A tyrosine on a helix marks the binding site on the target, a DUF5655 domain-containing protein from Archaea. The site also takes in further tyrosines, several arginines and a loop of small residues. The binder is a nanobody (VHH).

Target sequence: MKNPGHLFLWARLAEIVRDGSAGLPVTVDEPGDLRIETGAGRPFASVRIQLHHVGVYLLPLYYYPYILPSSLESKKSGAATLRFTNEEDAMIGELGTLIERCLSTIGNY

Starting nanobody: AVQLQASGGGFVQPGGSLRLSCAASGFSVDEYAMGWFRQAPGKEREFVSAIPPFDDRTYYADSVKGRFTISRDNSKNTVYLQMNSLRAEDTATYYCAASTFFRVSIESKYKYWGQGTQVTVSS

The two are predicted to dock like this:
Amino acid sequence: MKNPGHLFLWARLAEIVRDGSAGLPVTVDEPGDLRIETGAGRPFASVRIQLHHVGVYLLPLYYYPYILPSSLESKKSGAATLRFTNEEDAMIGELGTLIERCLSTIGNY
Amino acid sequence: AVQLQASGGGFVQPGGSLRLSCAASGFSVDEYAMGWFRQAPGKEREFVSAIPPFDDRTYYADSVKGRFTISRDNSKNTVYLQMNSLRAEDTATYYCAASTFFRVSIESKYKYWGQGTQVTVSS
Repeated sequence: MKNPGHLFLWARLAEIVRDGSAGLPVTVDEPGDLRIETGAGRPFASVRIQLHHVGVYLLPLYYYPYILPSSLESKKSGAATLRFTNEEDAMIGELGTLIERCLSTIGNY
Repeated sequence: AVQLQASGGGFVQPGGSLRLSCAASGFSVDEYAMGWFRQAPGKEREFVSAIPPFDDRTYYADSVKGRFTISRDNSKNTVYLQMNSLRAEDTATYYCAASTFFRVSIESKYKYWGQGTQVTVSS
């Protein structure tokens, strides 16, 4: 684990992603590393501790960038990663809406 | 500041091999689609290969399929292009680039570019 000081932030983000993705296969679920695939074995979501942040990677966001709520645009890094550094960040609550939109894309990519 | 540094070019005889490296700074290579393009003298730059963000799917131009392999090492923040069975027509300056766009062969969608490394295949 790259930065154990982010474990509480990770746990909060992972809970939101896990709950929003209920019914999809979880391929890794351990402290600091949650990975979820579609039923077809494609990446769907991951929540991982990095050296300076916790990253939420969403493959649907790569293919359908318009599903990103404007409130989360400042968190986006690269094509499809949201970076969080503060467990009290008010924008964490918006992640559930994004996960719901990601679910609607399964099978189209 | 974002930088891409391509290296590993050189002179090689036909049938030989080279491995190109593209070291990134200022961003994580697993968060972008990473691509290789090449430009021979007097020709337009063309797509060679790409690897999408956080995915094991890879893409190749038809002319290099089966001979070239793209890979990514996140611990070194580096992308590689292994070039085997090289031919004279592979002679070019090779550029690595980064994109957020899902159509990986579209050159105009790549926002960060390396300076290039020369590959020369000749007897």

Every structure and binding outcome here comes from computation, with nothing measured. Residues are numbered sequentially along each chain, without an antibody numbering scheme.

In the starting model, that tyrosine, target Tyr62, meets the binder's CDR2 and CDR3 loops. CDR1 lies against the target loop from Ser77 to Ala80 and the strand carrying Thr81 and Arg83. Each variant is made from and compared with the current lead, initially the starting nanobody.

## Variant 1: R57N

The CDR2 swap R57N is predicted to destabilize the complex. Binder Arg57 sits close to target Arg42, so a neutral asparagine might be expected to relieve repulsion between the positive charges. Instead, the variant has no reliably predicted binding position. The original contact does not explain this result, and Arg57 stays.

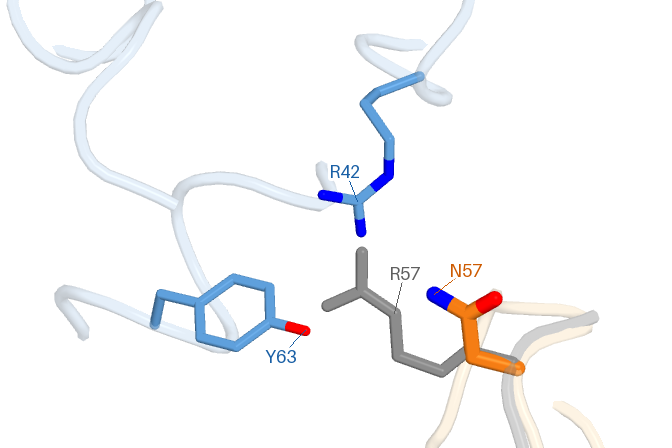
R57N overlaid on the earlier pose near target Arg42 and Tyr63, with the old side chain in gray, the new one in orange and target residues in blue. Only one of the repeated predictions is pictured each time, with dashes for its possible hydrogen bonds; some don't hold up in repeat predictions, and the text doesn't count them.

## Variant 2: Y32V/P52L

Together, Y32V in CDR1 and P52L in CDR2 are predicted to destabilize the complex. In the current lead, binder Tyr32 rests against target Gly78, and binder Pro52 against target Tyr62. The variant cannot be placed on the target with confidence. Valine may be too short to cover the glycine, and leucine lacks the ring that restrains the backbone at proline, but the effects cannot be separated. Neither swap is kept.

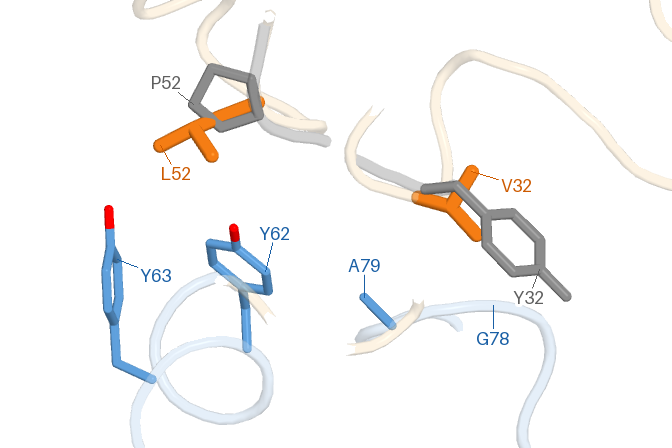
Y32V/P52L superimposed on the earlier pose, with target Tyr62, Tyr63, Gly78 and Ala79.

## Variant 3: E31R

Reversing a CDR1 charge with E31R is predicted to destabilize the complex. Binder Glu31 forms a salt bridge with target Arg83, hydrogen-bonds to Ser77 and lies against Thr81, while its backbone bonds to that of target Ala79. No dependable pose emerges with arginine. A likely reason is that a longer, positive side chain turns attraction to Arg83 into repulsion. Glu31 is retained.

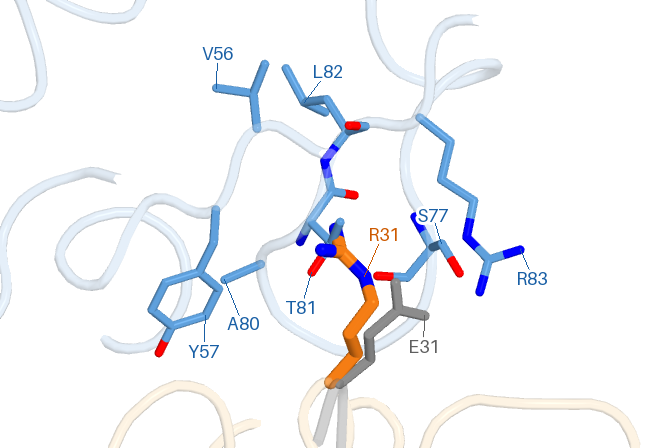
E31R laid onto the earlier pose, among target residues including Tyr57, Ser77, Thr81 and Arg83.

## Variant 4: F101P

In CDR3, F101P is predicted to destabilize the complex. Binder Phe101 hydrogen-bonds to target Tyr62 through its backbone, and with proline the binder's placement becomes uncertain. Proline has no amide hydrogen and restricts backbone angles, so it plausibly disturbs the geometry this bond needs. The starting design remains the current lead.

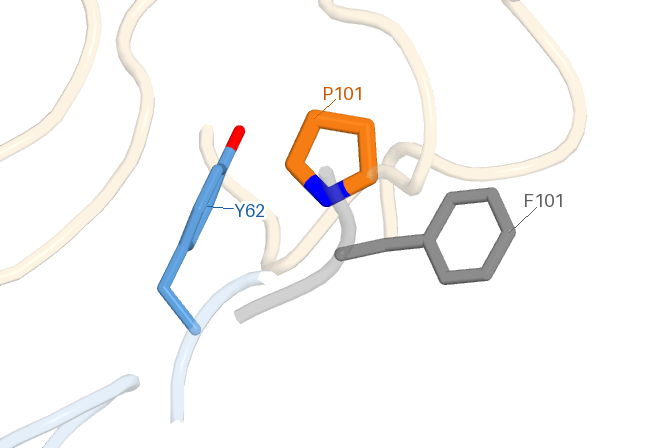
F101P beside target Tyr62.

## Variant 5: S28D

The CDR1 swap S28D is predicted to stabilize the complex greatly. Binder Ser28 only grazes target Arg83, whereas Asp28 forms a salt bridge with it. An arginine's guanidinium group can engage more than one carboxylate, so Asp28 probably complements the pairing already made by binder Glu31. This variant becomes the current lead, and S28D is carried forward.

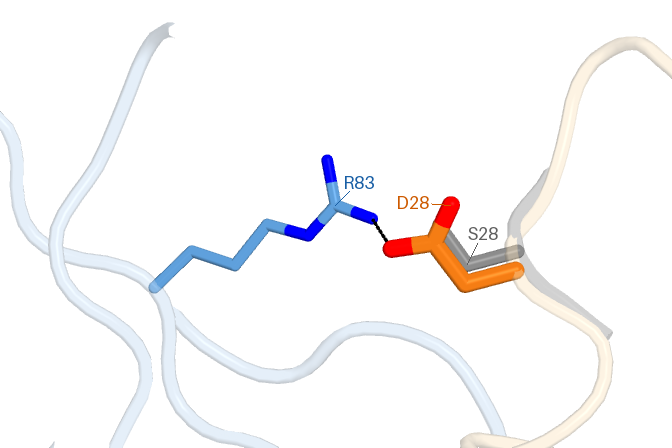
S28D beside target Arg83.

## Variant 6: P52I/T100G

Combining P52I in CDR2 with T100G in CDR3 is predicted to destabilize the complex severely. Binder Pro52 lies against target Tyr62, and binder Thr100 against target Gly78 and Ala79. In the variant, Ile52 merely brushes target Pro43, and Gly100 makes only faint contact with target Tyr62 and Ala79.

The whole binder shifts. Its Asp30 now meets target Gln50, and the backbones of its Pro53 and Phe54 hydrogen-bond to target Arg48 and Ser46, respectively. However, binder Glu31 loses its backbone bond to Ala79, Tyr32 leaves Gly78, and Ala33 leaves Tyr62. The new contacts apparently do not compensate for the original seating, and both swaps are dropped.

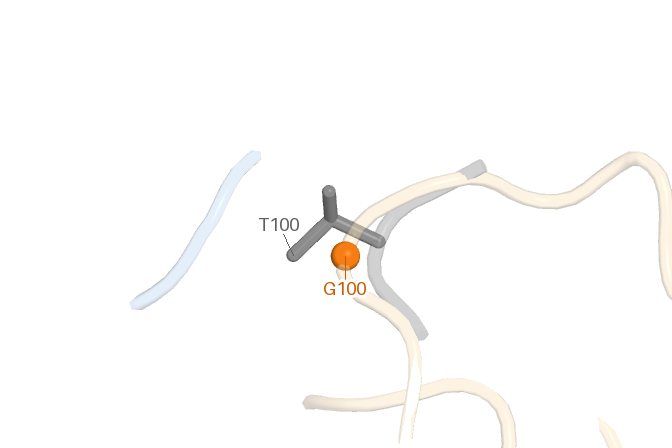
T100G with the old binder laid onto the new pose, where no target residue is near enough to be drawn.

## Variant 7: Y32T/R57W

The pair Y32T/R57W is predicted to destabilize the complex strongly. In the current lead, binder Tyr32 covers target Gly78, and binder Arg57 lies against target Arg42 despite their like charges. The variant yields no trustworthy pose. Threonine may offer too little surface to the glycine, or tryptophan may fit poorly beside Arg42, and neither is adopted.

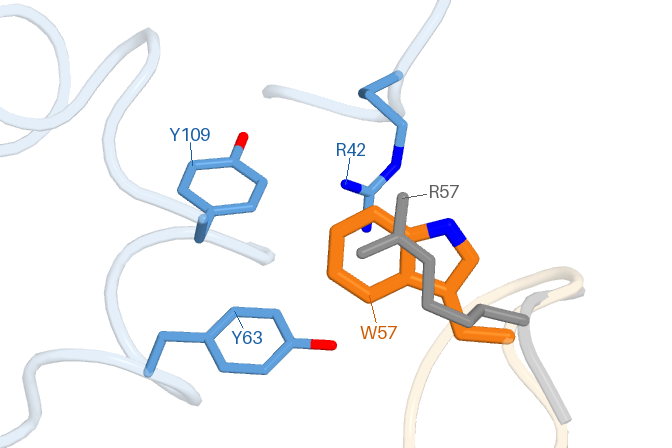
R57W overlaid on the earlier pose, with target Arg42, Tyr63 and Tyr109.

## Variant 8: E31D

Shortening a CDR1 side chain with E31D is predicted to destabilize the complex by a wide margin. Binder Asp31 keeps the salt bridge to target Arg83, the hydrogen bond to Ser77 and the backbone bond to Ala79. Packing against target Thr81 gives way to a hydrogen bond, and binder Phe54 gains contact with target Pro43 and Ser46.

These contacts do not account for so large a loss. Glutamate's extra methylene may let it reach the same partners with less strain. The current lead keeps Glu31.

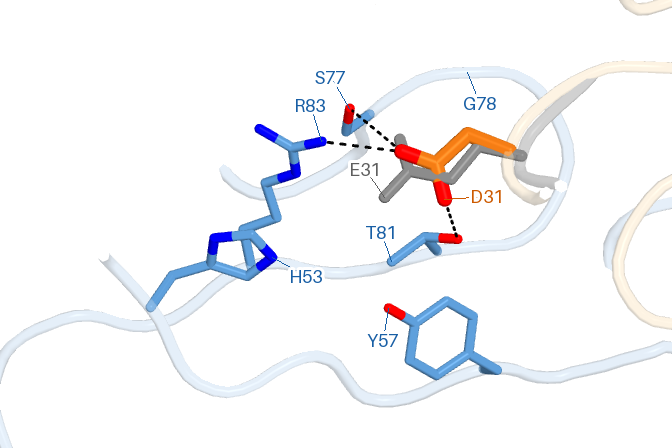
E31D among target His53, Tyr57, Ser77, Gly78, Thr81 and Arg83.

## Variant 9: Y32F

Y32F, which removes a hydroxyl group from CDR1, is predicted to destabilize the complex markedly. Binder Phe32 rests on target Gly78 as the tyrosine does, so the contacts leave the result unexplained. Because the swap is made alone, it suggests that the hydroxyl matters, perhaps by supporting the binder's loop shape or suiting a partly exposed position. Tyr32 stays.

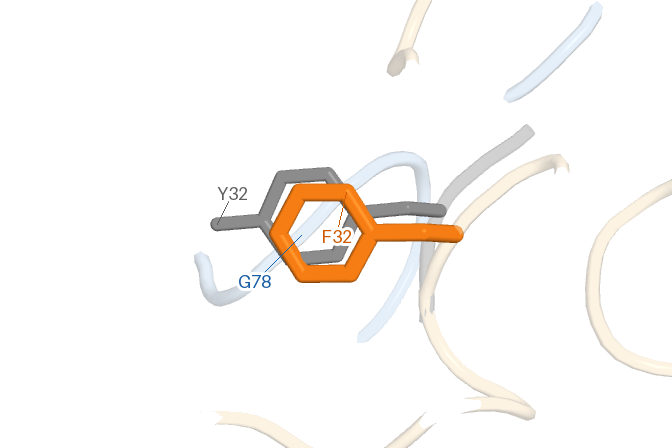
Y32F next to target Gly78.

## Variant 10: D55G/T100G

Placing glycines in CDR2 and CDR3 with D55G/T100G is predicted to destabilize the complex greatly. Binder Asp55 forms a salt bridge with target Arg42 and touches Leu59, while binder Thr100 sits against target Gly78 and Ala79. Without these side chains, the model finds no convincing placement. Lost contacts and greater loop flexibility could both contribute, and the variant is set aside.

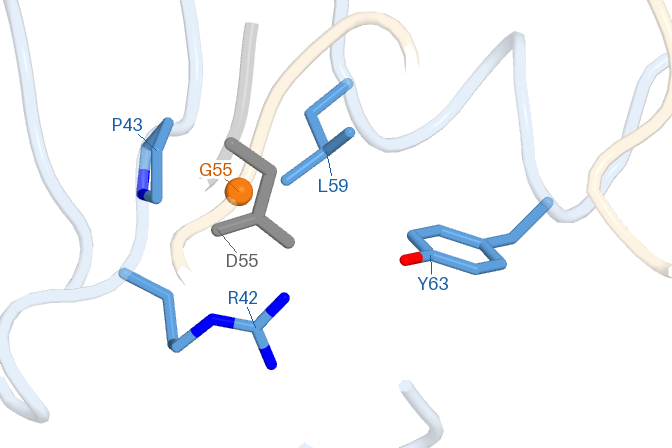
D55G superimposed on the earlier pose, with target Arg42, Pro43, Leu59 and Tyr63.

## Variant 11: D30Q/P53M

D30Q in CDR1, joined by P53M in CDR2, is predicted to destabilize the complex sharply. Binder Asp30 has only marginal contact with target Arg48, and binder Pro53 lies against target Tyr62. The variant's binding position is unresolved. Glutamine removes a negative charge near the arginine, while methionine replaces a compact ring with a flexible chain. Either could be responsible, and the current lead is unchanged.

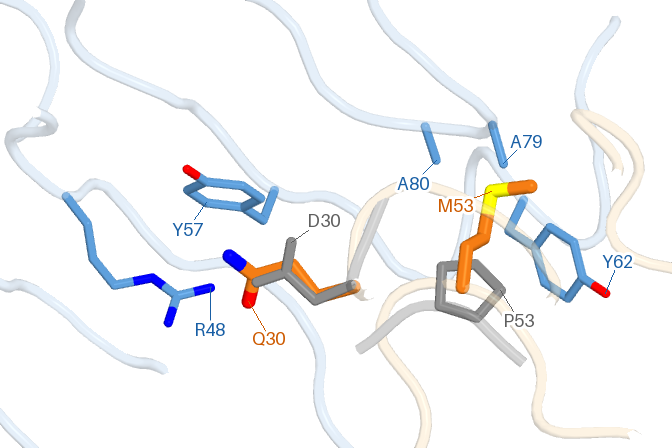
D30Q/P53M laid onto the earlier pose, with target Arg48, Tyr57, Tyr62, Ala79 and Ala80.

## Variant 12: Y32T/T100I

Applied together, Y32T/T100I is predicted to destabilize the complex heavily. Both binder positions face the same target loop, with Tyr32 on Gly78 and Thr100 on Gly78 and Ala79. No reliable pose shows what the replacements do. Since this loop offers mostly backbone, its fit may depend closely on the size and polarity of the binder residues covering it. Both swaps are discarded.

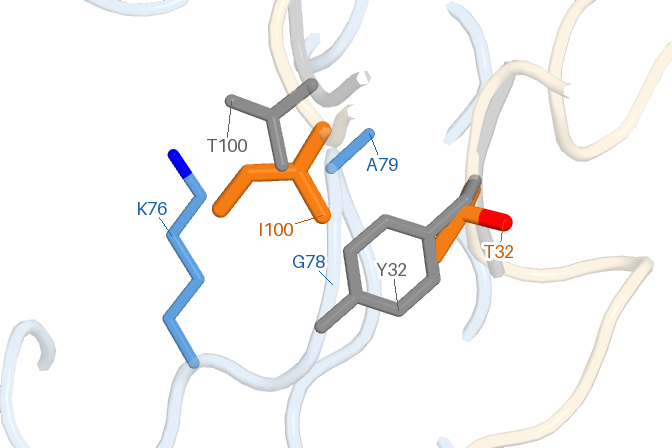
Y32T/T100I overlaid on the earlier pose near target Lys76, Gly78 and Ala79.

## Variant 13: D30S/F102I

The combination of D30S in CDR1 and F102I in CDR3 is predicted to destabilize the complex strongly. Binder position 30 trades a glancing contact with target Arg48 for one with Tyr57. Binder Ile102 lies against target Tyr62 and Tyr63, as the phenylalanine does.

Elsewhere, binder Asp55 gains a hydrogen bond to target Tyr63, but binder Asp28 loses its salt bridge to Arg83, and binder Ala33 parts from Tyr62. These indirect losses may explain the outcome, although they cannot be traced to either swap. The variant is not carried forward.

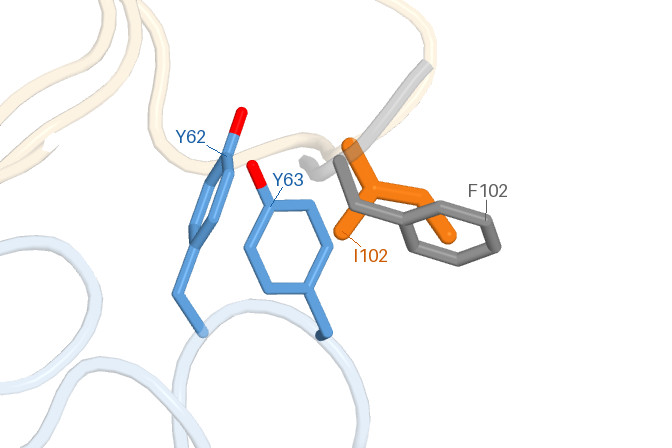
F102I beside target Tyr62 and Tyr63.

## Variant 14: E31D/D55G

Changing acidic residues in CDR1 and CDR2 with E31D/D55G is predicted to destabilize the complex severely. Binder Glu31 pairs with target Arg83 and holds the loop at Ser77 and Ala79, while binder Asp55 pairs with target Arg42. The variant cannot be positioned with any certainty. E31D alone already carries a large predicted penalty, so the share due to D55G is unknown. The current lead stands.

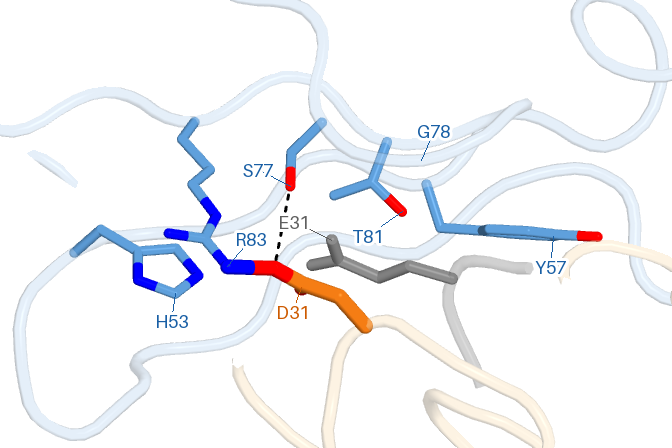
E31D with surrounding target residues, including Ser77, Gly78, Thr81 and Arg83.

## Variant 15: D30E/F102P

Together, D30E in CDR1 and F102P in CDR3 are predicted to stabilize the complex by a wide margin. Where binder Asp30 scarcely reaches target Arg48, the longer Glu30 forms a salt bridge. Binder Pro102 preserves the packing against target Tyr62 and Tyr63.

Proline rings often sit well against aromatic faces, and this one may also stiffen CDR3. Both the new charge pair and the proline are plausible contributors, but no variant isolates either. This becomes the current lead, with both swaps joining S28D.

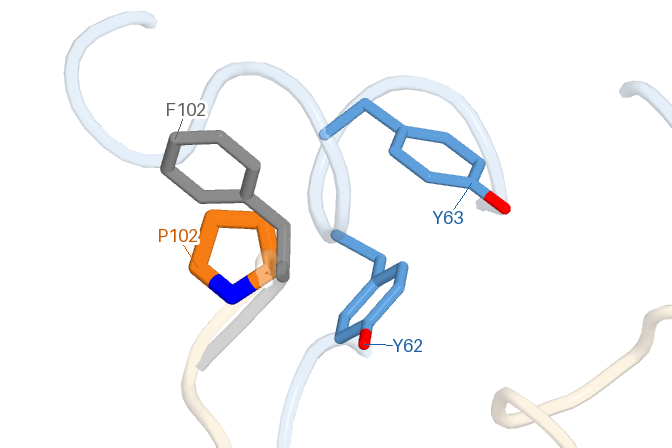
F102P beside target Tyr62 and Tyr63.

## Variant 16: D28E/E30G

Within CDR1, D28E/E30G is predicted to destabilize the complex. Binder Asp28 and Glu30 form salt bridges with target Arg83 and Arg48, respectively. In the variant, Glu28 only skims Arg83, and Gly30 has no consistent contact with the target. Losing these bridges is the likely cause, and Glu28 suggests that a negative charge needs a suitable reach to pair. Neither swap is kept.

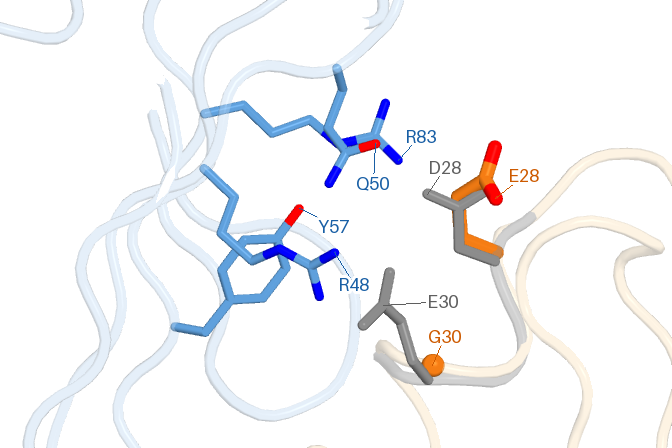
D28E/E30G with target Arg48, Gln50, Tyr57 and Arg83.

## The overall lead

The best design is variant 15, which differs from the start by S28D/D30E/F102P. Its modelled interface is confident, and its complex is predicted to be far more stable than the starting one.

Final nanobody: AVQLQASGGGFVQPGGSLRLSCAASGFDVEEYAMGWFRQAPGKEREFVSAIPPFDDRTYYADSVKGRFTISRDNSKNTVYLQMNSLRAEDTATYYCAASTFPRVSIESKYKYWGQGTQVTVSS

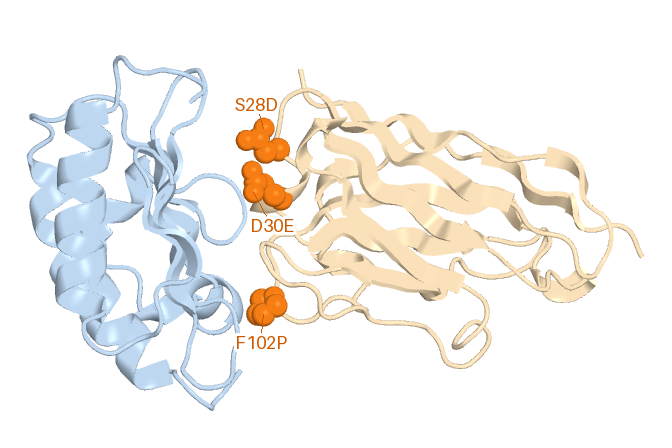
The whole final complex, with the target in pale blue, the binder in pale orange and side chains that differ from the start as orange spheres.

## What this target wants from a binder

The predictions favor acidic side chains of particular lengths opposite the target's arginines: binder Asp28 and Glu31 for Arg83, Glu30 for Arg48, and Asp55 for Arg42. The evidence is clearest at positions 28 and 31, which are tested by single swaps.

Around target Tyr62 and Tyr63, the favored design uses compact residues. Binder Ala33, Pro52, Pro53 and Pro102 gather at Tyr62, and Phe101 adds a backbone hydrogen bond. Binder Tyr32 and Thr100 cover the target loop at Gly78 and Ala79, while the aromatic Phe54 lies against target Tyr57, Ala80 and Thr81.

On the binder, the predictions argue against shortening Glu31 or reversing its charge, removing the Tyr32 hydroxyl, placing proline at position 101, or replacing Arg57 merely because it sits near a like charge. Glycine at positions 30, 55 and 100 and replacement of the CDR2 prolines are also disfavored, though that evidence comes only from paired swaps.